# Recognition of a CoA-binding protein by a nanobody

The starting design is a 123-residue nanobody that meets its target, a CoA-binding protein from Verrucomicrobiota, mainly through its three CDR loops. All structures and binding outcomes here are computed predictions, not measurements.

Target: MIMMFAMNQVVGIIGASDNPDRYAFLAAESLMCKGFQVLLINPYKKNILGKPCYTSLLEAPLRAETITVYVNSERFKGHLKSIIELKPSRIIFNPGTESPECYSALHESGIQVVEDCTLIMLDSDTFKTY

Starting design: QVKLEESGGGSVQAGGSLRLSCAASGHTSRLPLWGWFRQVPGKEREGVARIYGLLGSTWYADSVRDRFTISQDNAKNTVYLQMNSLKLEDTAIYYCTLIDYTSMSEEDQEYVWGQGTQVTVSS

The two are predicted to dock like this:
């Protein structure tokens, strides 16, 4: 397999789902299909898609470089502290997940805040260059 | 608001085929998430197939994999379900759904549902 090093980036999915009717489910499948390692974060689940599901990003065995958010702003607040401690390179707020009250803290921690659709970024090959 | 109209249901003998259609009118997004669900009276609705409009990727329930094919015509805002090798257990009311990507959060995703179309498979 000839894959560029960027294809092995670790992506954390907050709001991971085993429900095929959810965009988080499609995002997990699309990321894995494109060669990314995914960390599944959902405090209400233990396993999703045959993989472990963690309650927080700090409990995962790998360090996420990119976070993609599939929870609303109310639930996102519960993840803010662990994200700031983790200091990923960027966090992507998909449509309907925008949490602007948290953006100042994220920026102060050196985390790039992106308001965009992960699925569109993957489809248009802009996910890696953003 | 978006409205969905299903067609193509009916009665067929086991082993036969049917093609369901569902057309949307009103607003449609660039990323429509189409689905087919079915419901047997007295049971919960179950997902049958989904297609992700922009990406074209599909999902099928295990019970229908390799027998049913979902497809779309984005120019006509229409989704199809080709049902082959039909079995008695496929008898159900089939519902078309559309999920707009206005919100992609787990909590706030909203379905638009059709009225349903009956599929009856007899021996």
């Amino acid at each position: 397999m000839i894959m560029m090093f960027a294809m092995n980036q670790v992506v954390g999915i907050i709001g991971a789902s085993d429900n095929p009717d959810r965009y988080a489910f499609l995002a997990a499948e699309s990321l894995m299909c494109k060669g990314f390692q995914v960390l599944l974060i959902n405090p209400y689940k233990k396993n999703i898609l045959g993989k472990p599901c963690y309650t927080s990003l700090l409990e995962a065995p790998l360090r996420a470089e990119t976070i993609t958010v599939y929870v609303n702003s109310e639930r996102f607040k519960g993840h803010l502290k662990s994200i700031i401690e983790l200091k990923p390179s960027r966090i992507i707020f998909n449509p309907g997940t925008e949490s602007p009250e948290c953006y100042s803290a994220l920026h102060e921690s050196g985390i790039q805040v992106v308001e965009d659709c992960t699925l569109i970024m993957l489809d248009s090959d802009t996910f890696k260059t953003y | 608001q978006v409205k969905l109209e299903e067609s193509g249901g009916g009665s067929v003998q086991a082993g036969g085929s049917l093609r369901l259609s569902c057309a949307a009118s009103g607003h449609t997004s660039r990323l429509p998430l189409w689905g087919w669900f079915r419901q047997v009276p007295g049971k919960e609705r179950e997902g049958v197939a989904r297609i992700y409009g922009l990406l074209g990727s599909t999902w099928y329930a295990d019970s229908v994999r390799d027998r049913f094919t979902i497809s779309q015509d984005n120019a006509k805002n229409t989704v199809y379900l080709q049902m082959n090798s039909l079995k008695l257990e496929d008898t159900a009311i089939y519902y078309c759904t559309l999920i707009d990507y206005t919100s992609m959060s787990e909590e706030d995703q909203e379905y638009v549902w059709g009225q349903g179309t009956q599929v009856t498979v007899s021996s």

Numbering is sequential along each chain. The binder's CDR3 lies along target loops, with M104 lodged among the target's Y23, Y70, N94, P95 and C117. Binder residues R50, E106 and E107 form salt bridges with the target's D21, R22 and R75, respectively, while CDR1 and CDR2 reach the helical target residues L26, I120 and D123. This design is the first lead.

## Round 1: Y52F/I99L/S103Y/M104I

Once Y52F/I99L/S103Y/M104I is made, the binder is predicted to grip far more loosely than the current lead. No reliable pose emerges. Branched isoleucine may fit poorly where flexible M104 nestles beside the target's Y23 and P95, but the other replacements could contribute.

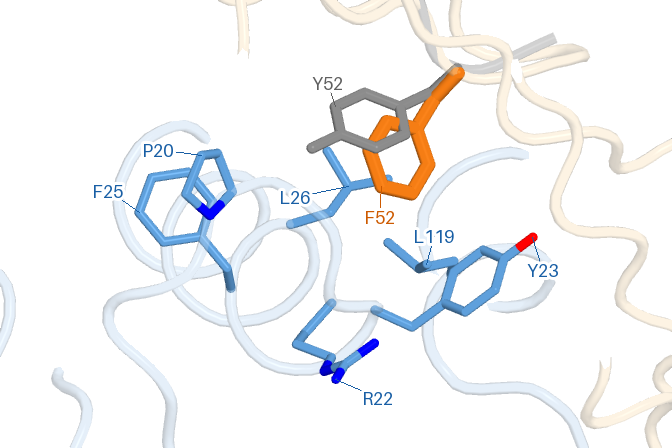
Y52F overlaid on the earlier pose near target P20, Y23 and L26, with the old side chain gray, the new orange and target residues blue. Throughout, dashed lines are the polar contacts of just the one model drawn; the description keeps to bonds found in a majority of the models.

## Round 2: L33T/Y52W/Y101H/Y111F

Per the model, L33T/Y52W/Y101H/Y111F probably lowers affinity, and the pose is uncertain. Binder L33 and Y101, both against the target's Y23, become more polar, while Y111 loses the hydroxyl suited to bonding with target D21. Any of these could matter, as could the bulkier W52.

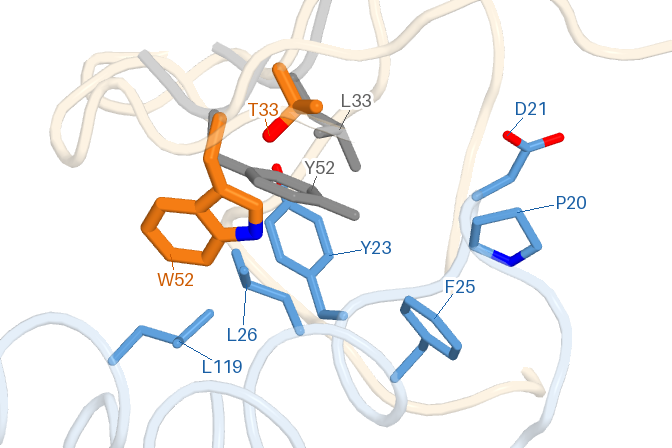
Y52W and L33T overlaid on the earlier pose near target P20, Y23 and L26.

## Round 3: R50H

The predicted effect of R50H on binding is a reduction, with no dependable pose. Shorter and mostly uncharged, histidine probably cannot reproduce this CDR2 arginine's salt bridge to the target's D21.

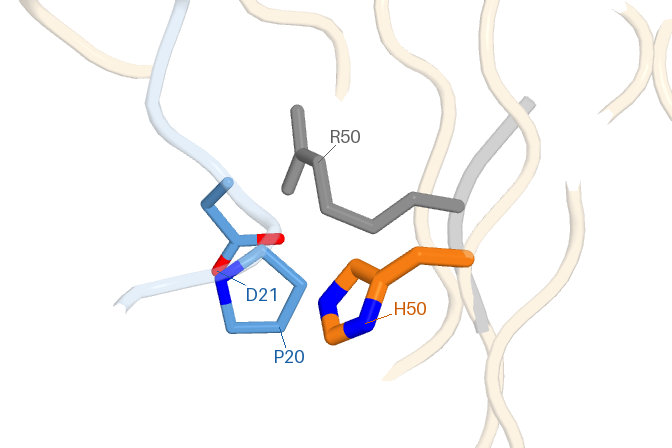
R50H beside target P20 and D21.

## Round 4: R50K/W59M

The computed verdict on R50K/W59M is weaker binding, again without a settled pose. Lysine keeps the charge facing target D21 but lacks arginine's forked hydrogen-bonding group, and methionine removes the ring resting on target P20. Either loss could be responsible.

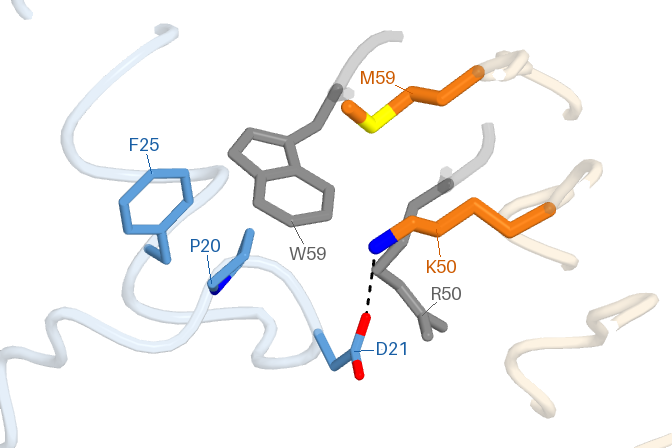
R50K and W59M near target P20, D21 and F25.

## Round 5: L33V/R50Q/L55Y/Y101S

With L33V/R50Q/L55Y/Y101S, the predicted grip is much looser and the pose unresolved. The binder gives up its charge opposite target D21, shrinks side chains against target Y23 and adds bulk beside target D123. Their separate costs are unknown.

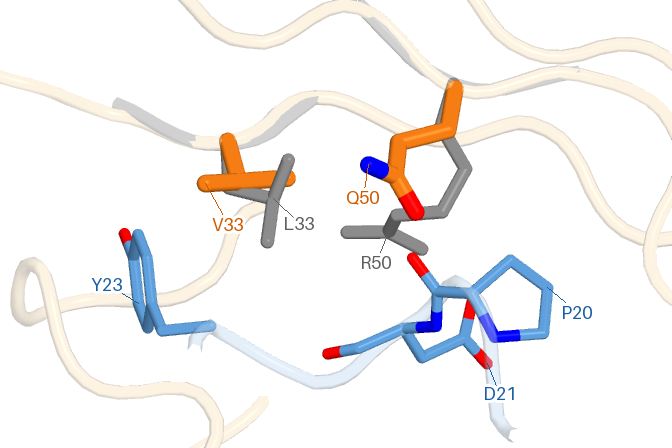
R50Q and L33V overlaid on the earlier pose near target P20, D21 and Y23.

## Round 6: S57G/D100Y/S105Q/D108Y

The model suggests that S57G/D100Y/S105Q/D108Y lowers affinity, and it offers no trustworthy pose. Of these binder residues, only S105 has firm contacts, with the target's V71 and N72. Glutamine may crowd that spot, although the new tyrosines could also disturb CDR3.

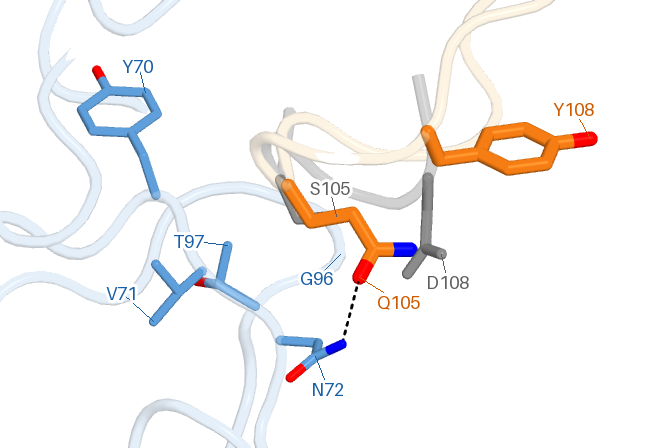
S105Q and D108Y near target Y70, V71 and N72.

## Round 7: Y101W/S105W/D108S/Y111H

The expected effect of Y101W/S105W/D108S/Y111H is a large reduction in binding. The pose is uncertain, but tryptophan may be too large beside target V71 and N72. The altered rings facing target Y23 and D21 are also suspects.

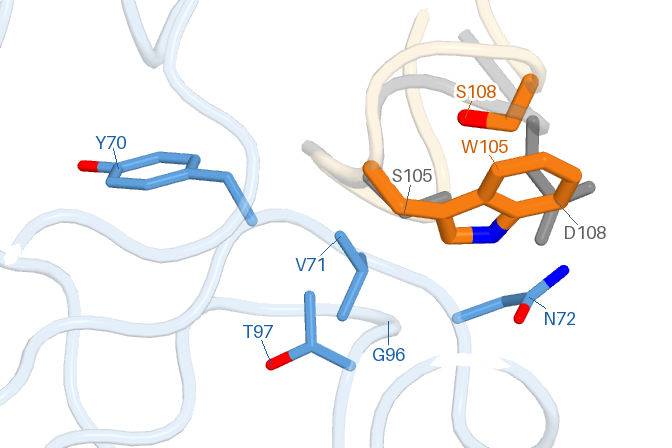
S105W and D108S near target V71, N72 and G96.

## Round 8: Y52F/E106N

For Y52F/E106N, the predicted verdict is greatly improved binding, and this variant becomes the current lead. In CDR2, F52 gives up tyrosine's hydrogen bond to the target's P20 backbone and settles against target Y23, L26 and L119, a nonpolar patch suited to a plain aromatic ring.

In CDR3, N106 loses the salt bridge to target R22 but stays against that residue, and its amide bonds to the target backbone at G15 and Y70. Both changes make chemical sense, though neither is tested alone. Y52F also appears in round 1, where its companions may mask a benefit.

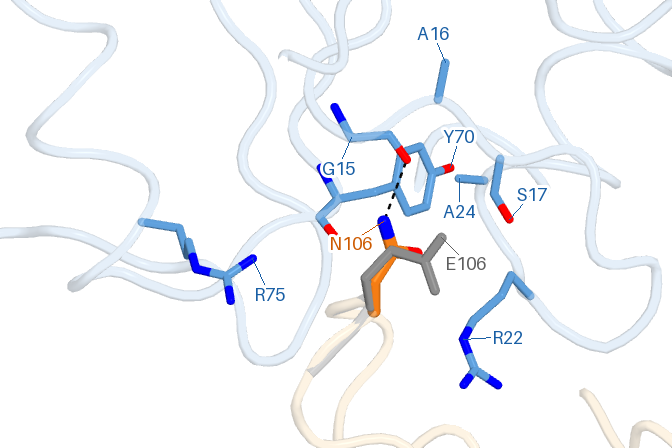
E106N among target G15, R22 and Y70.

## Round 9: L33R/T102E

After L33R/T102E, the binder is expected to hold far more loosely than the current lead. In CDR1, L33 rests against target D21 and L26, whereas arginine only grazes D21 and Y23; E102 remains peripheral. Binder L31 and L54 also lose touch with target I120 and D123, suggesting a wider disturbance.

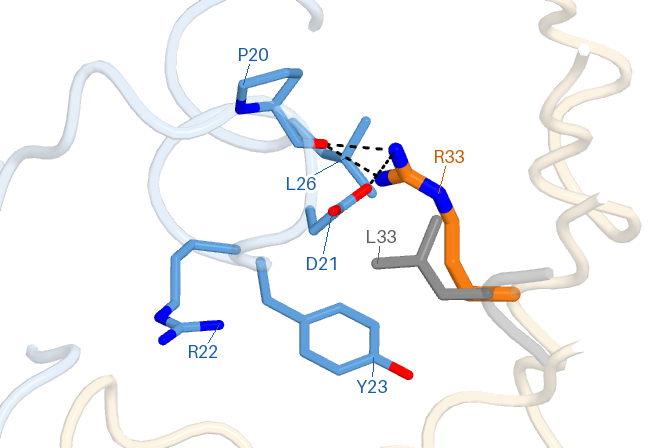
L33R near target D21, Y23 and L26.

## Round 10: R30N/P32A/Y101F/S105A

According to the model, R30N/P32A/Y101F/S105A probably boosts affinity, and all four replacements enter the current lead. A105 keeps serine's contacts with target V71 and N72, so the hydroxyl seems dispensable. Binder L33 regains target Y23, while A32 and F101 merely brush it and N30 has no lasting contact. No single replacement can be credited.

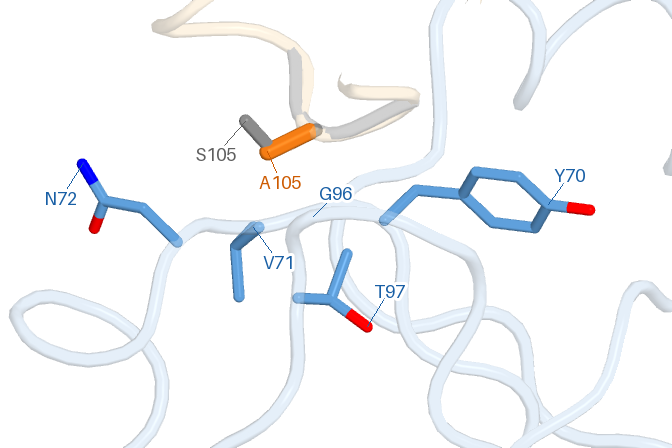
S105A beside target V71 and N72.

## Round 11: L33R/Q109Y

The modelled effect of L33R/Q109Y is a reduction in binding. R33 now forms a salt bridge with target D21 but abandons target Y23 and L26. Y109 bonds to target N19 and D21 in place of glutamine's bonds to the D21 and Y23 backbone. Contacts with the target's L119, I120 and D123 also thin, and the new polar pairings apparently do not compensate.

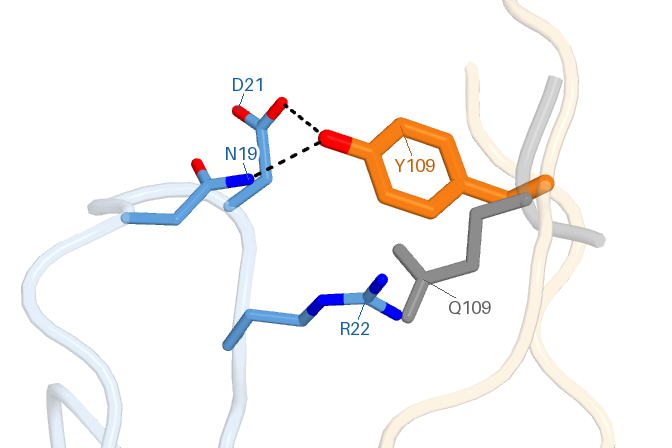
Q109Y near target N19, D21 and R22, with the old binder overlaid on the new pose.

## Round 12: L54R/Q109F

The computed verdict on L54R/Q109F is much weaker binding, with no credible pose. Arginine brings charge to a CDR2 position against target L119 and I120, albeit near D123. Phenylalanine cannot make glutamine's hydrogen bonds to the target backbone. Either could explain the drop.

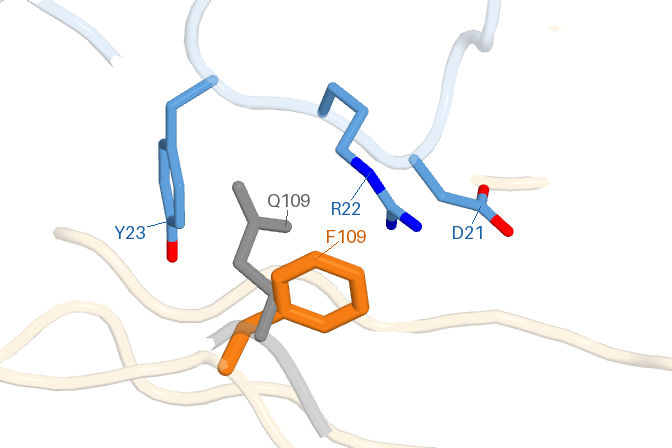
Q109F overlaid on the earlier pose near target D21, R22 and Y23.

## Round 13: A105L

Once A105L is made, the predicted grip is far looser. Leucine adds contact with target G96 and T97, but the binder's neighbouring N106 loses its side-chain bond to the target's Y70 backbone. The extra bulk probably displaces the loop, consistent with the glutamine and tryptophan variants here.

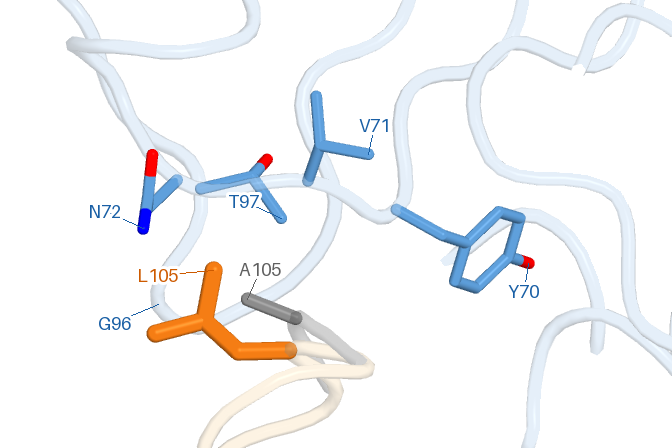
A105L among target V71, N72, G96 and T97.

## Round 14: N106T

Per the model, N106T probably lowers affinity sharply, leaving the pose in doubt. Short, branched threonine is unlikely to span the target backbone at G15 and Y70 as asparagine's amide does.

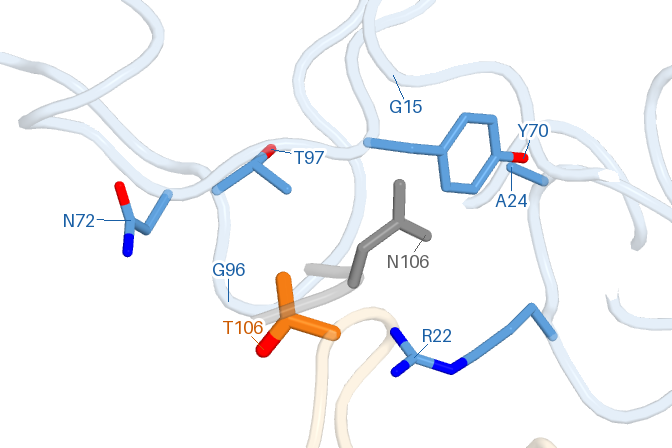
N106T near target G15, R22 and Y70.

## Round 15: W34M

The predicted effect of W34M on binding is an improvement, and the variant becomes the current lead. Neither side chain at this CDR1 position makes steady contact with the target, so the contacts do not explain the gain.

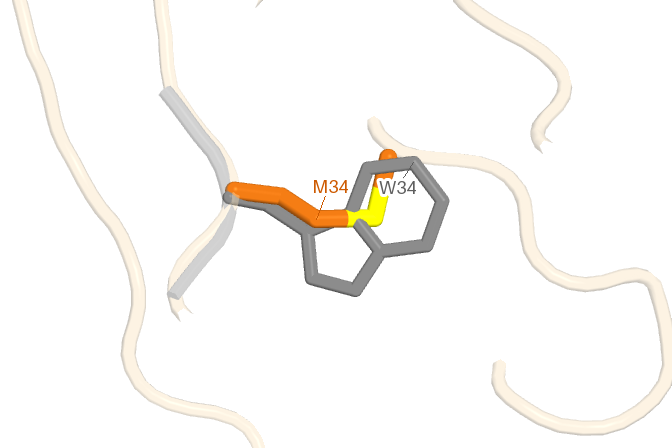
W34M, with no target residue close enough to be drawn.

## Round 16: L33S/F52N/Q109R/E110Y

For L33S/F52N/Q109R/E110Y, the predicted verdict is far weaker binding. S33 loses steady contact with the target, N52 retains only target L26, and Y110 stays clear. R109 forfeits glutamine's backbone bonds and sits near the like-charged target R22. Lost nonpolar contact and repulsion probably outweigh a regained salt bridge between binder R50 and target D21.

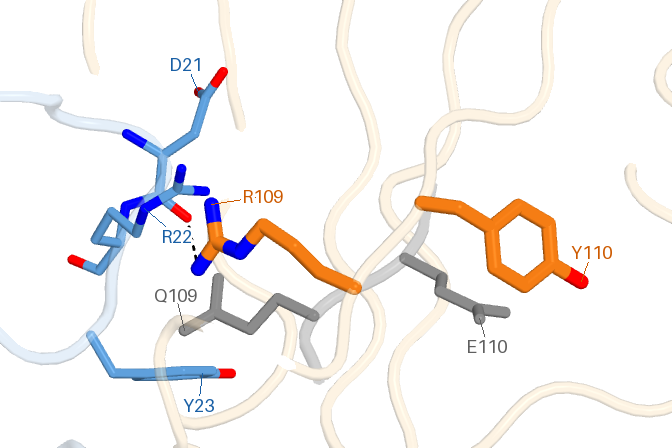
Q109R and E110Y near target D21, R22 and Y23.

## The resulting design

The best design carries R30N/P32A/W34M/Y52F/Y101F/S105A/E106N. It is predicted to bind far better than the start, with a confidently modelled interface.

Final design: QVKLEESGGGSVQAGGSLRLSCAASGHTSNLALMGWFRQVPGKEREGVARIFGLLGSTWYADSVRDRFTISQDNAKNTVYLQMNSLKLEDTAIYYCTLIDFTSMANEDQEYVWGQGTQVTVSS

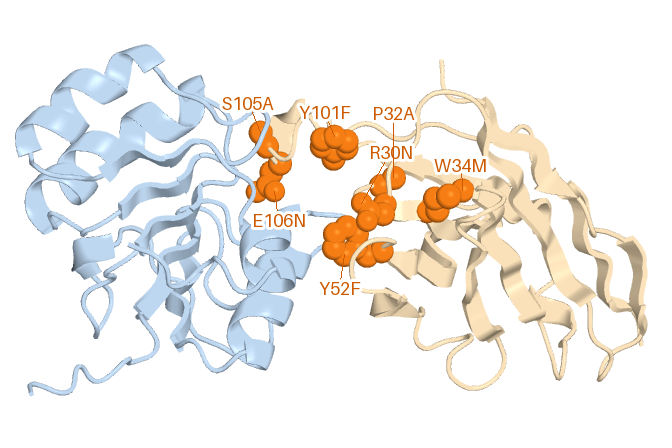
The final complex, with the target pale blue, the binder pale orange and side chains that differ from the start as orange spheres.

## What this target wants

The predictions favor nonpolar cover over the target's Y23, L26, L119 and I120, supplied by binder L31, L33, F52 and L54. In CDR3, they favor a small residue at 105 and neutral amides at 106 and 109 that bond to the target backbone. The best design also retains M104 beside target P95, E107 paired with target R75 and Y111 bonded to target D21, though none is tested alone. Arginine remains preferred at binder position 50, where it ends up bonding to the target's P20 backbone.

The predictions disfavor bulk at binder position 105 and threonine at 106. Less certainly, since they come in combination, they disfavor polar or charged residues on the nonpolar patch and rings or positive charge at 109. An added contact or salt bridge does not by itself signal better predicted binding, particularly when backbone hydrogen bonds or nonpolar contacts are lost with it.